Interviewer: One arginine on a strand of our target, a DUF4911 domain-containing protein from a Clostridiales bacterium, meets both chains of an antibody Fv.

The target is: MRSLEVLRRRTQLGDTDCTLVYFITVDDIADAATELRFESYGVGITICERDETAVVRCVTQSSLSVFELVRKLHDHTVTPVTVADVVYDWLACCEAAS

The starting Fv is: VH: QVQLQESGPGLVAPSQSLSITCTVSGFSLTDYSVNWVRQPPGKGLEWLGMIYIAGVTEYNSALKSRLSISKDNSKSQVFLKMNSLHTDDTARYYCARSDDTVLNYWGQGTTLTVSS VL: DIVLTQSPASLSASVGETVTITCRASGNVRKWLAWYQQKQGKSPQLLVYSASKLADGVPSRFSGSGSGTQYSLKINSLQPEDFGSYYCQHDLDPPFTFGGGTKLEIK

Structure prediction before any mutation:
Amino acid sequence: MRSLEVLRRRTQLGDTDCTLVYFITVDDIADAATELRFESYGVGITICERDETAVVRCVTQSSLSVFELVRKLHDHTVTPVTVADVVYDWLACCEAAS
Amino acid sequence: QVQLQESGPGLVAPSQSLSITCTVSGFSLTDYSVNWVRQPPGKGLEWLGMIYIAGVTEYNSALKSRLSISKDNSKSQVFLKMNSLHTDDTARYYCARSDDTVLNYWGQGTTLTVSS
Amino acid sequence: DIVLTQSPASLSASVGETVTITCRASGNVRKWLAWYQQKQGKSPQLLVYSASKLADGVPSRFSGSGSGTQYSLKINSLQPEDFGSYYCQHDLDPPFTFGGGTKLEIK
């Protein structure tokens, strides 16, 4: 698994000023029988000042979709505590549409 | 050693387009964001924009319609493009690396003159 | 966009004096303010970040302070090498605007 920072923003959580880093994760998936390889993308959020990170791996195989998701997480100031729930809701919406 | 070096055309006519290249060494563009800043002769610093590690960009609000920042990670290059040049765009153009949003490594800058 | 207003625009002082440069923000930038020094003919160099933290290698005669919308850079016991221009910049959210600058001339 590797990660790539996409966006960051400043916010206040309680009484503390924080920097939230929004990133994607990339997992390389290999099928040994067919030698097919593909990338699976997840999302993550870190609060730098608290060393607090949450990751939801392998959310989609679409790089376009995962960048759109990360932008939405950033724009709504989603935090590590809530990111799994937000991604779950996003997946339920996108599965219904596809 | 962390180094950034700007290169550009030097002299450009009004209404033309600008392309300046920032070549970096001593670090990877997959690890750090890069900002562009300009300084007209005898005047102050003006932030132009930046490119995040993953390629998302942010721009100066007044210049946004004329600016484009891109990069090539494999060539260690960041590009600044500006359309519809005016004489007011005459300045020294800098690229700078940030670890967060603080600009702690600067290139020496390259001068652009916009003149007939 | 946040506008940063520096004062004074220019300043003359003698070696050994203490000077203070101010930066006023049009909105609350919290602690996300940096100070840069630019000597004549050179690129800017970071002096202070997060309002009050000194960058590596910066002499302790420099200090930053402030909160909210009001920030200051203080130079104690001014040295000849401190001649040049000083700029504040906020790094709260893009656009990361600069102040108009303060030119410091040594008498």

Designer: That arginine is R10. Target residues have no prefix, while H: and L: mark the heavy and light chains, each numbered sequentially. Every structure and binding effect here is computed, not observed.

Interviewer: We begin with L to D at position L:92, where leucine rests against R10. Would this bind less well than the parent sequence, our best so far?

Designer: Yes, far less well in the prediction. No reliable pose emerges, so lost nonpolar contact is only a possible reason.

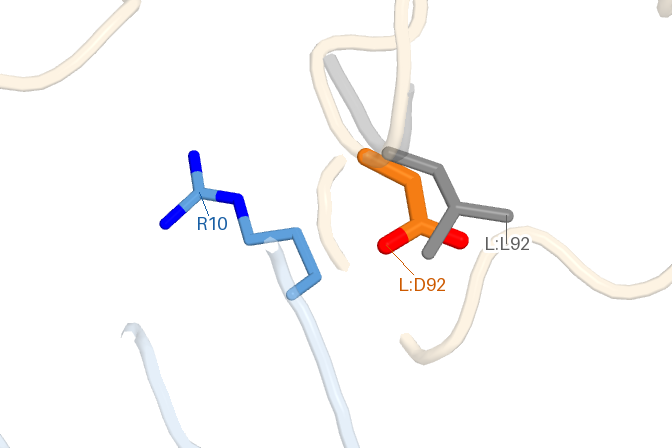
L to D at position L:92, overlaid on the parent's pose, with the old side chain gray, the new orange and target R10 blue. The close-ups each come from a single predicted structure, whose polar contacts are dashed; some don't hold up in repeat predictions, and the text doesn't count them.

Interviewer: H:E58 grazes R71. Does binding survive E to D at position H:58 intact?

Designer: No, it is predicted to weaken. The shorter acid may fall short of R71, but the pose is too uncertain to tell.

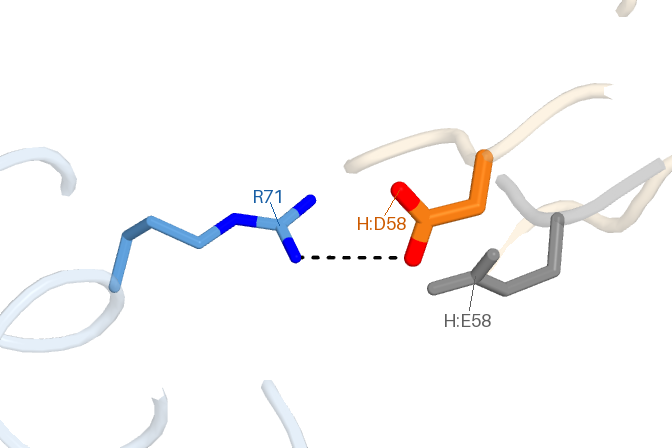
E to D at position H:58, with target R71.

Interviewer: H:A54 nestles against L4, V6 and F67, and hydrogen-bonds to E5 backbone to backbone. Does A to Y at position H:54 help or harm?

Designer: It harms predicted binding greatly and leaves no dependable pose. The ring probably cannot fit where a methyl group does.

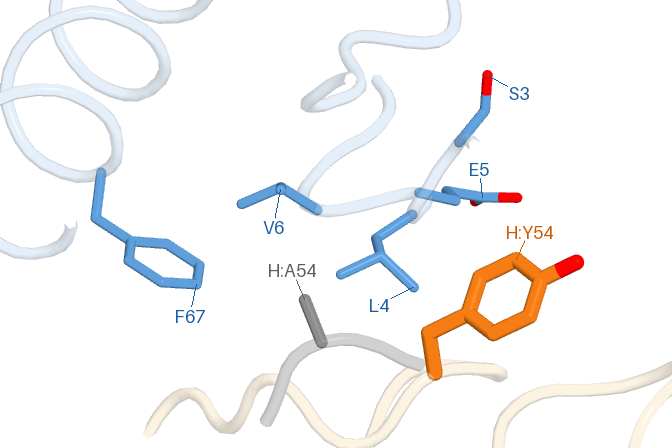
A to Y at position H:54, with target L4, E5, V6 and F67.

Interviewer: H:D31 has no stable target contact, and H:T101 hydrogen-bonds to R10. Which way do D to K at position H:31 and T to W at position H:101 together push binding?

Designer: Sharply upward in the prediction, and both enter the parent sequence. H:W101 lies against R8 and R10, H:D100 gains a backbone hydrogen bond to R10, and H:K31 finds no steady partner. Aromatic rings suit arginine's flat charged group, but this step cannot apportion the credit.

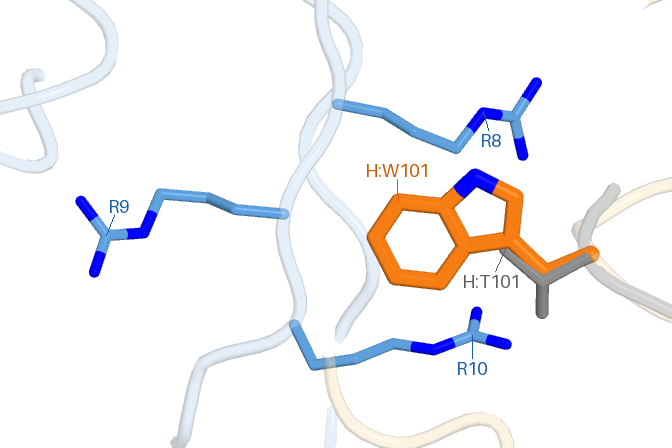
T to W at position H:101, with target R8, R9 and R10.

Interviewer: Back to the leucine against R10. Does L to G at position L:92 give tighter binding?

Designer: No, modelled binding is weaker. Glycine hardly reaches R10. Although L:R30 gains contacts with Q12 and L:D93 with R9, the H:A54 bond to E5 and the L:W32 contact with D17 disappear. Leucine may help seat the whole interface.

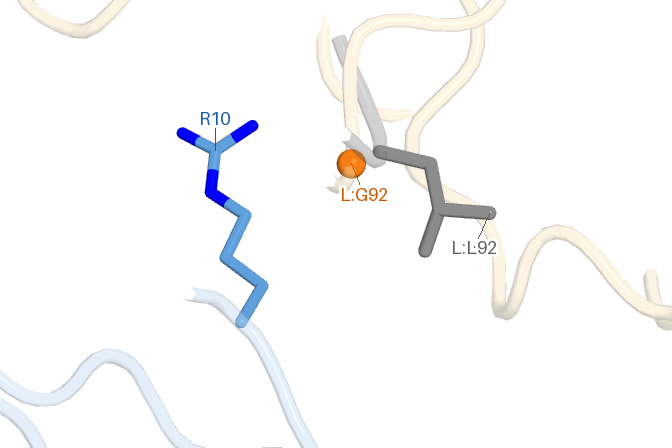
L to G at position L:92, with target R10.

Interviewer: H:V34 makes no lasting target contact. Would V to M at position H:34 bind less well?

Designer: No, it is predicted to bind better, and it joins the parent sequence. Methionine has no steady target contact either, so the contacts leave this unexplained.

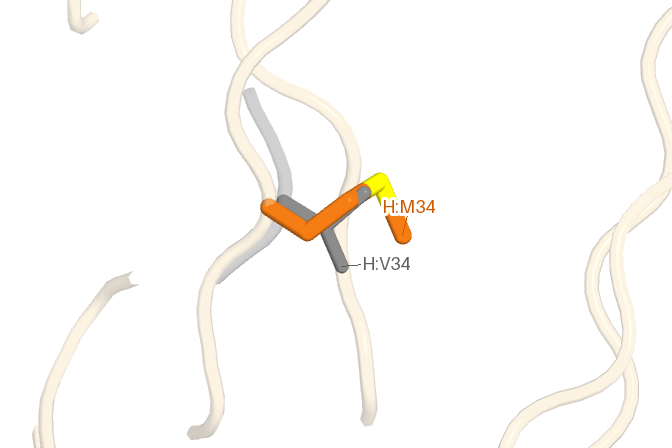
V to M at position H:34, with no target residue close enough to draw.

Interviewer: On this updated parent, does binding survive L to D at position L:92, again replacing the leucine against R10?

Designer: No, computed binding weakens. L:D92 makes a backbone hydrogen bond to R10, and L:D93 engages R9 and R10, but L:R30 loses its salt bridge to D17. The gains apparently cannot repay that loss and leucine's packing.

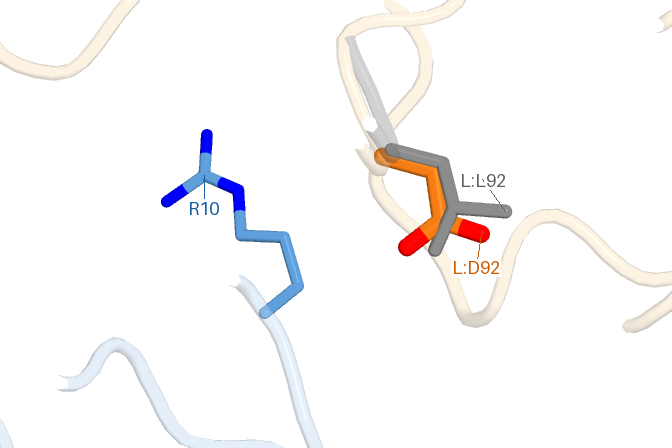
L to D at position L:92, with target R10.

Interviewer: H:I53 now touches E5. Tell me plainly whether I to P at position H:53 helps or harms.

Designer: It helps predicted binding and is carried forward. Proline touches both L4 and E5, H:T30 reaches L4, and H:Y52 adds E5 and V6. Proline's restricted backbone may shape the loop to fit this strand.

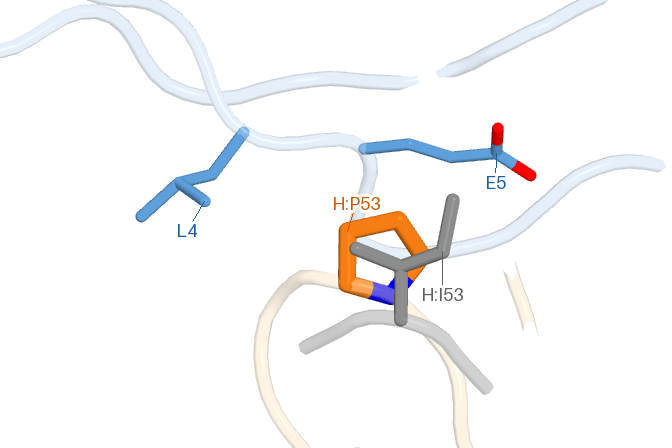
I to P at position H:53, with target L4 and E5.

Interviewer: H:S33 only brushes E5. In which direction does S to Y at position H:33 push binding?

Designer: Steeply downward, as modelled. Tyrosine contacts and hydrogen-bonds to E5 and R8, yet H:Y52 loses E5 and L:W32 loses D17. Its bulk may disturb a fit worth more than the new bonds.

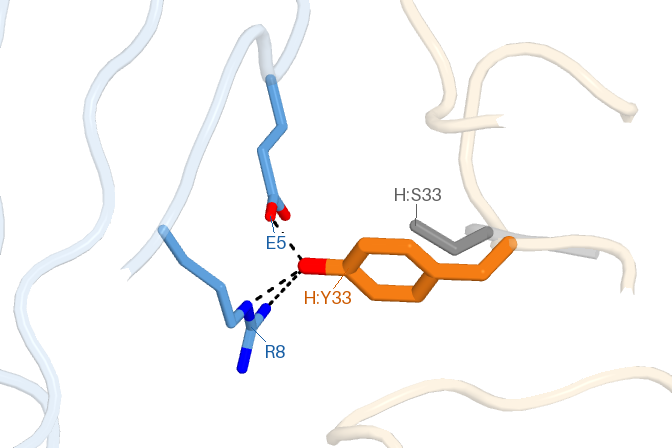
S to Y at position H:33, with target E5 and R8.

Interviewer: H:Y52 lies along E5, V6 and L7, and L:L92 against R10. Does Y to D at position H:52 with L to H at position L:92 bind more tightly?

Designer: No, predicted binding is far weaker, with no trustworthy pose. Losing the aromatic surface could matter, but either substitution might be responsible.

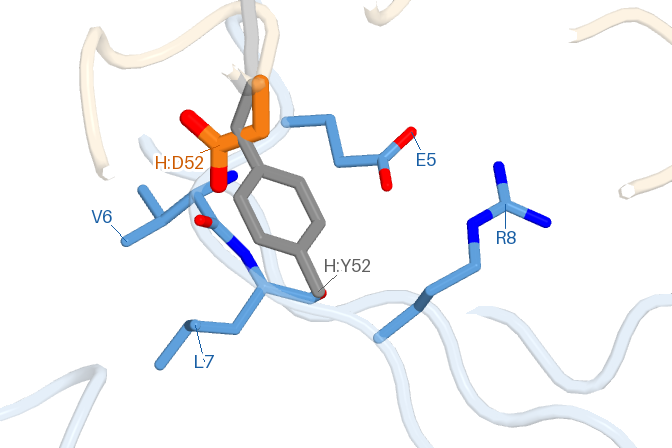
Y to D at position H:52, overlaid on the parent's pose, with target E5, V6, L7 and R8.

Interviewer: H:D100 forms salt bridges with R8 and R10 and a backbone bond to R10, but sits near the like-charged E49. Would D to N at position H:100 bind less well?

Designer: No, about as well by prediction, so aspartate stays. Asparagine hydrogen-bonds to both arginines, keeps the backbone bond and touches T19. Relief from E49's repulsion may offset the lost salt bridges.

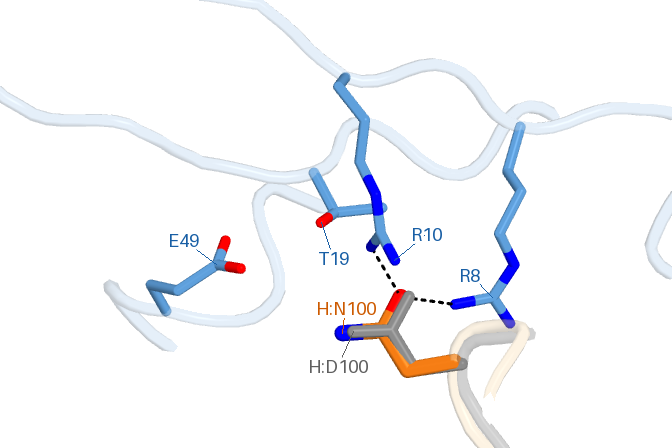
D to N at position H:100, with target R8, R10, T19 and E49.

Interviewer: L:D91 holds R10 by a salt bridge and a backbone hydrogen bond. Does binding survive D to Y at position L:91?

Designer: Yes, intact in the prediction, and the parent stands. The backbone bond persists without the salt bridge. L:L92 gains a backbone bond to R10 as H:D100 loses its own, and L:W32 leaves D17. The charge here seems dispensable.

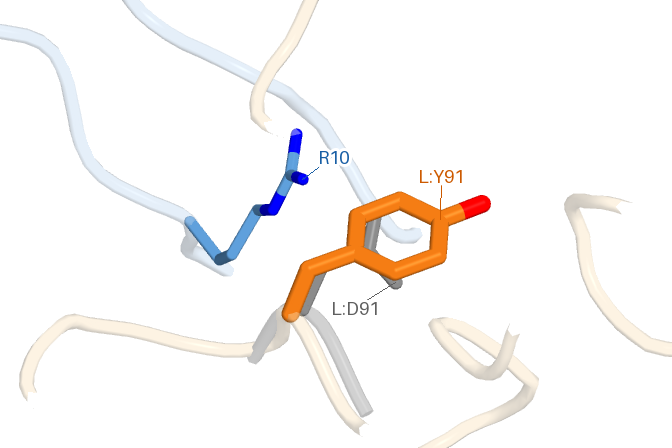
D to Y at position L:91, with target R10.

Interviewer: L:W32 leans on R10 and D17. Does W to E at position L:32 help or harm?

Designer: Neither, really, in computed binding, so tryptophan remains. Glutamate still touches R10 and adds a salt bridge to it, perhaps compensating for the lost D17 contact.

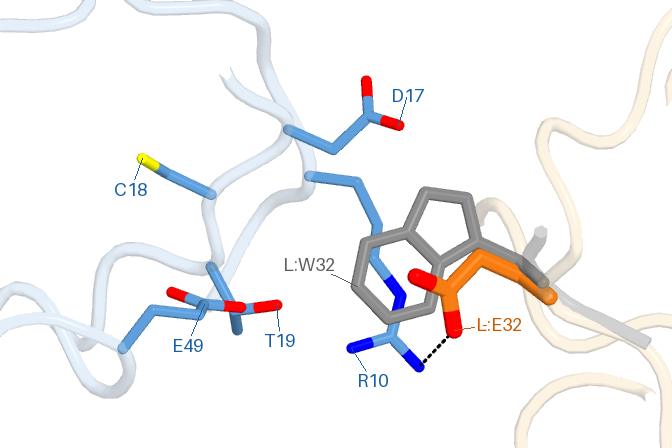
W to E at position L:32, with target R10, D17, C18, T19 and E49.

Interviewer: Take Y to D at position H:52 with D to N at position L:91, replacing the ring along E5, V6 and L7 and an acid paired with R10. Which way does binding move?

Designer: Downward, by prediction. H:D52 only skims those strand residues and H:V56 loses L7, while L:N91 hydrogen-bonds to R10 and keeps the backbone bond. Since L:91 tolerates tyrosine, I suspect the missing H:52 ring, though no step isolates it.

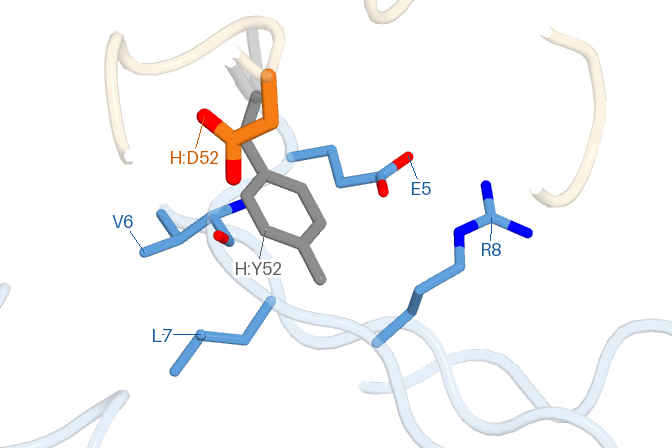
Y to D at position H:52, with target E5, V6, L7 and R8.

Interviewer: H:T30 touches L4. Does T to E at position H:30 tighten binding?

Designer: No, predicted binding is essentially unchanged, and threonine stays. Glutamate also touches L4, suggesting an undemanding contact.

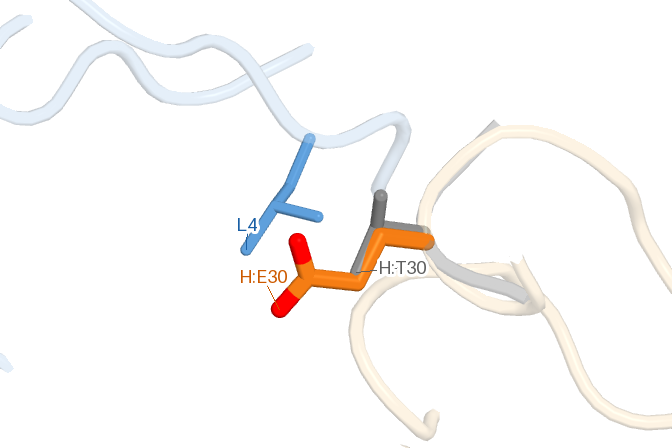
T to E at position H:30, with target L4.

Interviewer: H:W101 lies against R8 and R10. Would W to F at position H:101 bind less well?

Designer: No, it is expected to bind about as well, and the parent is retained. Phenylalanine meets both arginines, and H:D100 gains contact with T19. The smaller ring appears sufficient.

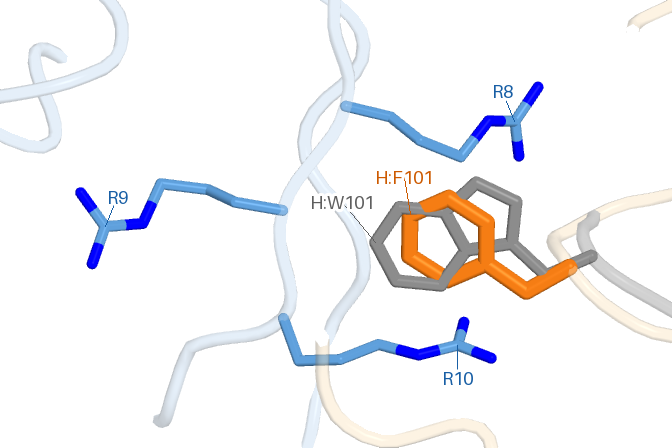
W to F at position H:101, with target R8, R9 and R10.

Interviewer: Which design is best overall?

Designer: The one carrying H:K31, H:M34, H:P53 and H:W101. It is predicted to bind far better than the start, with a confidently modelled interface.

Its sequence is: VH: QVQLQESGPGLVAPSQSLSITCTVSGFSLTKYSMNWVRQPPGKGLEWLGMIYPAGVTEYNSALKSRLSISKDNSKSQVFLKMNSLHTDDTARYYCARSDDWVLNYWGQGTTLTVSS VL: DIVLTQSPASLSASVGETVTITCRASGNVRKWLAWYQQKQGKSPQLLVYSASKLADGVPSRFSGSGSGTQYSLKINSLQPEDFGSYYCQHDLDPPFTFGGGTKLEIK

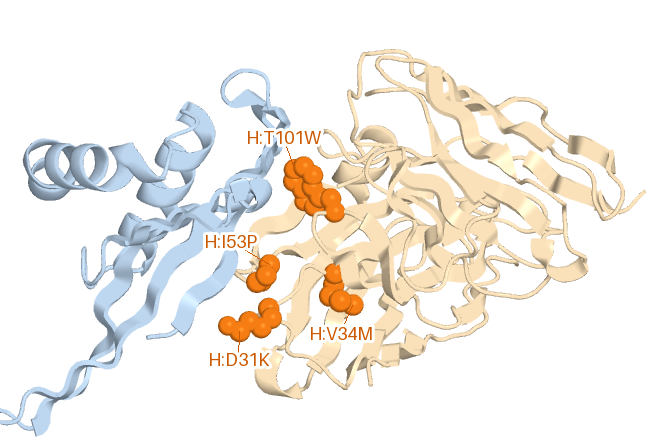
The final complex, target pale blue and binder pale orange, with side chains that differ from the start as orange spheres.

Interviewer: What does this target want from a binder?

Designer: Along L4 to L7, the predictions favor a close-fitting heavy-chain loop: probably an aromatic at H:52, proline at H:53, a small alanine at H:54 and valine at H:56. Around R8 and R10, they favor an aromatic at H:101, leucine at L:92 and hydrogen bonds from H:100 and L:91, where either charge can be given up singly. They also favor methionine at H:34 and glutamate over aspartate at H:58, while H:K31's own contribution is unknown. They argue against tyrosine's bulk at H:33 or H:54, and against glycine or aspartate at L:92, even with an arginine next door.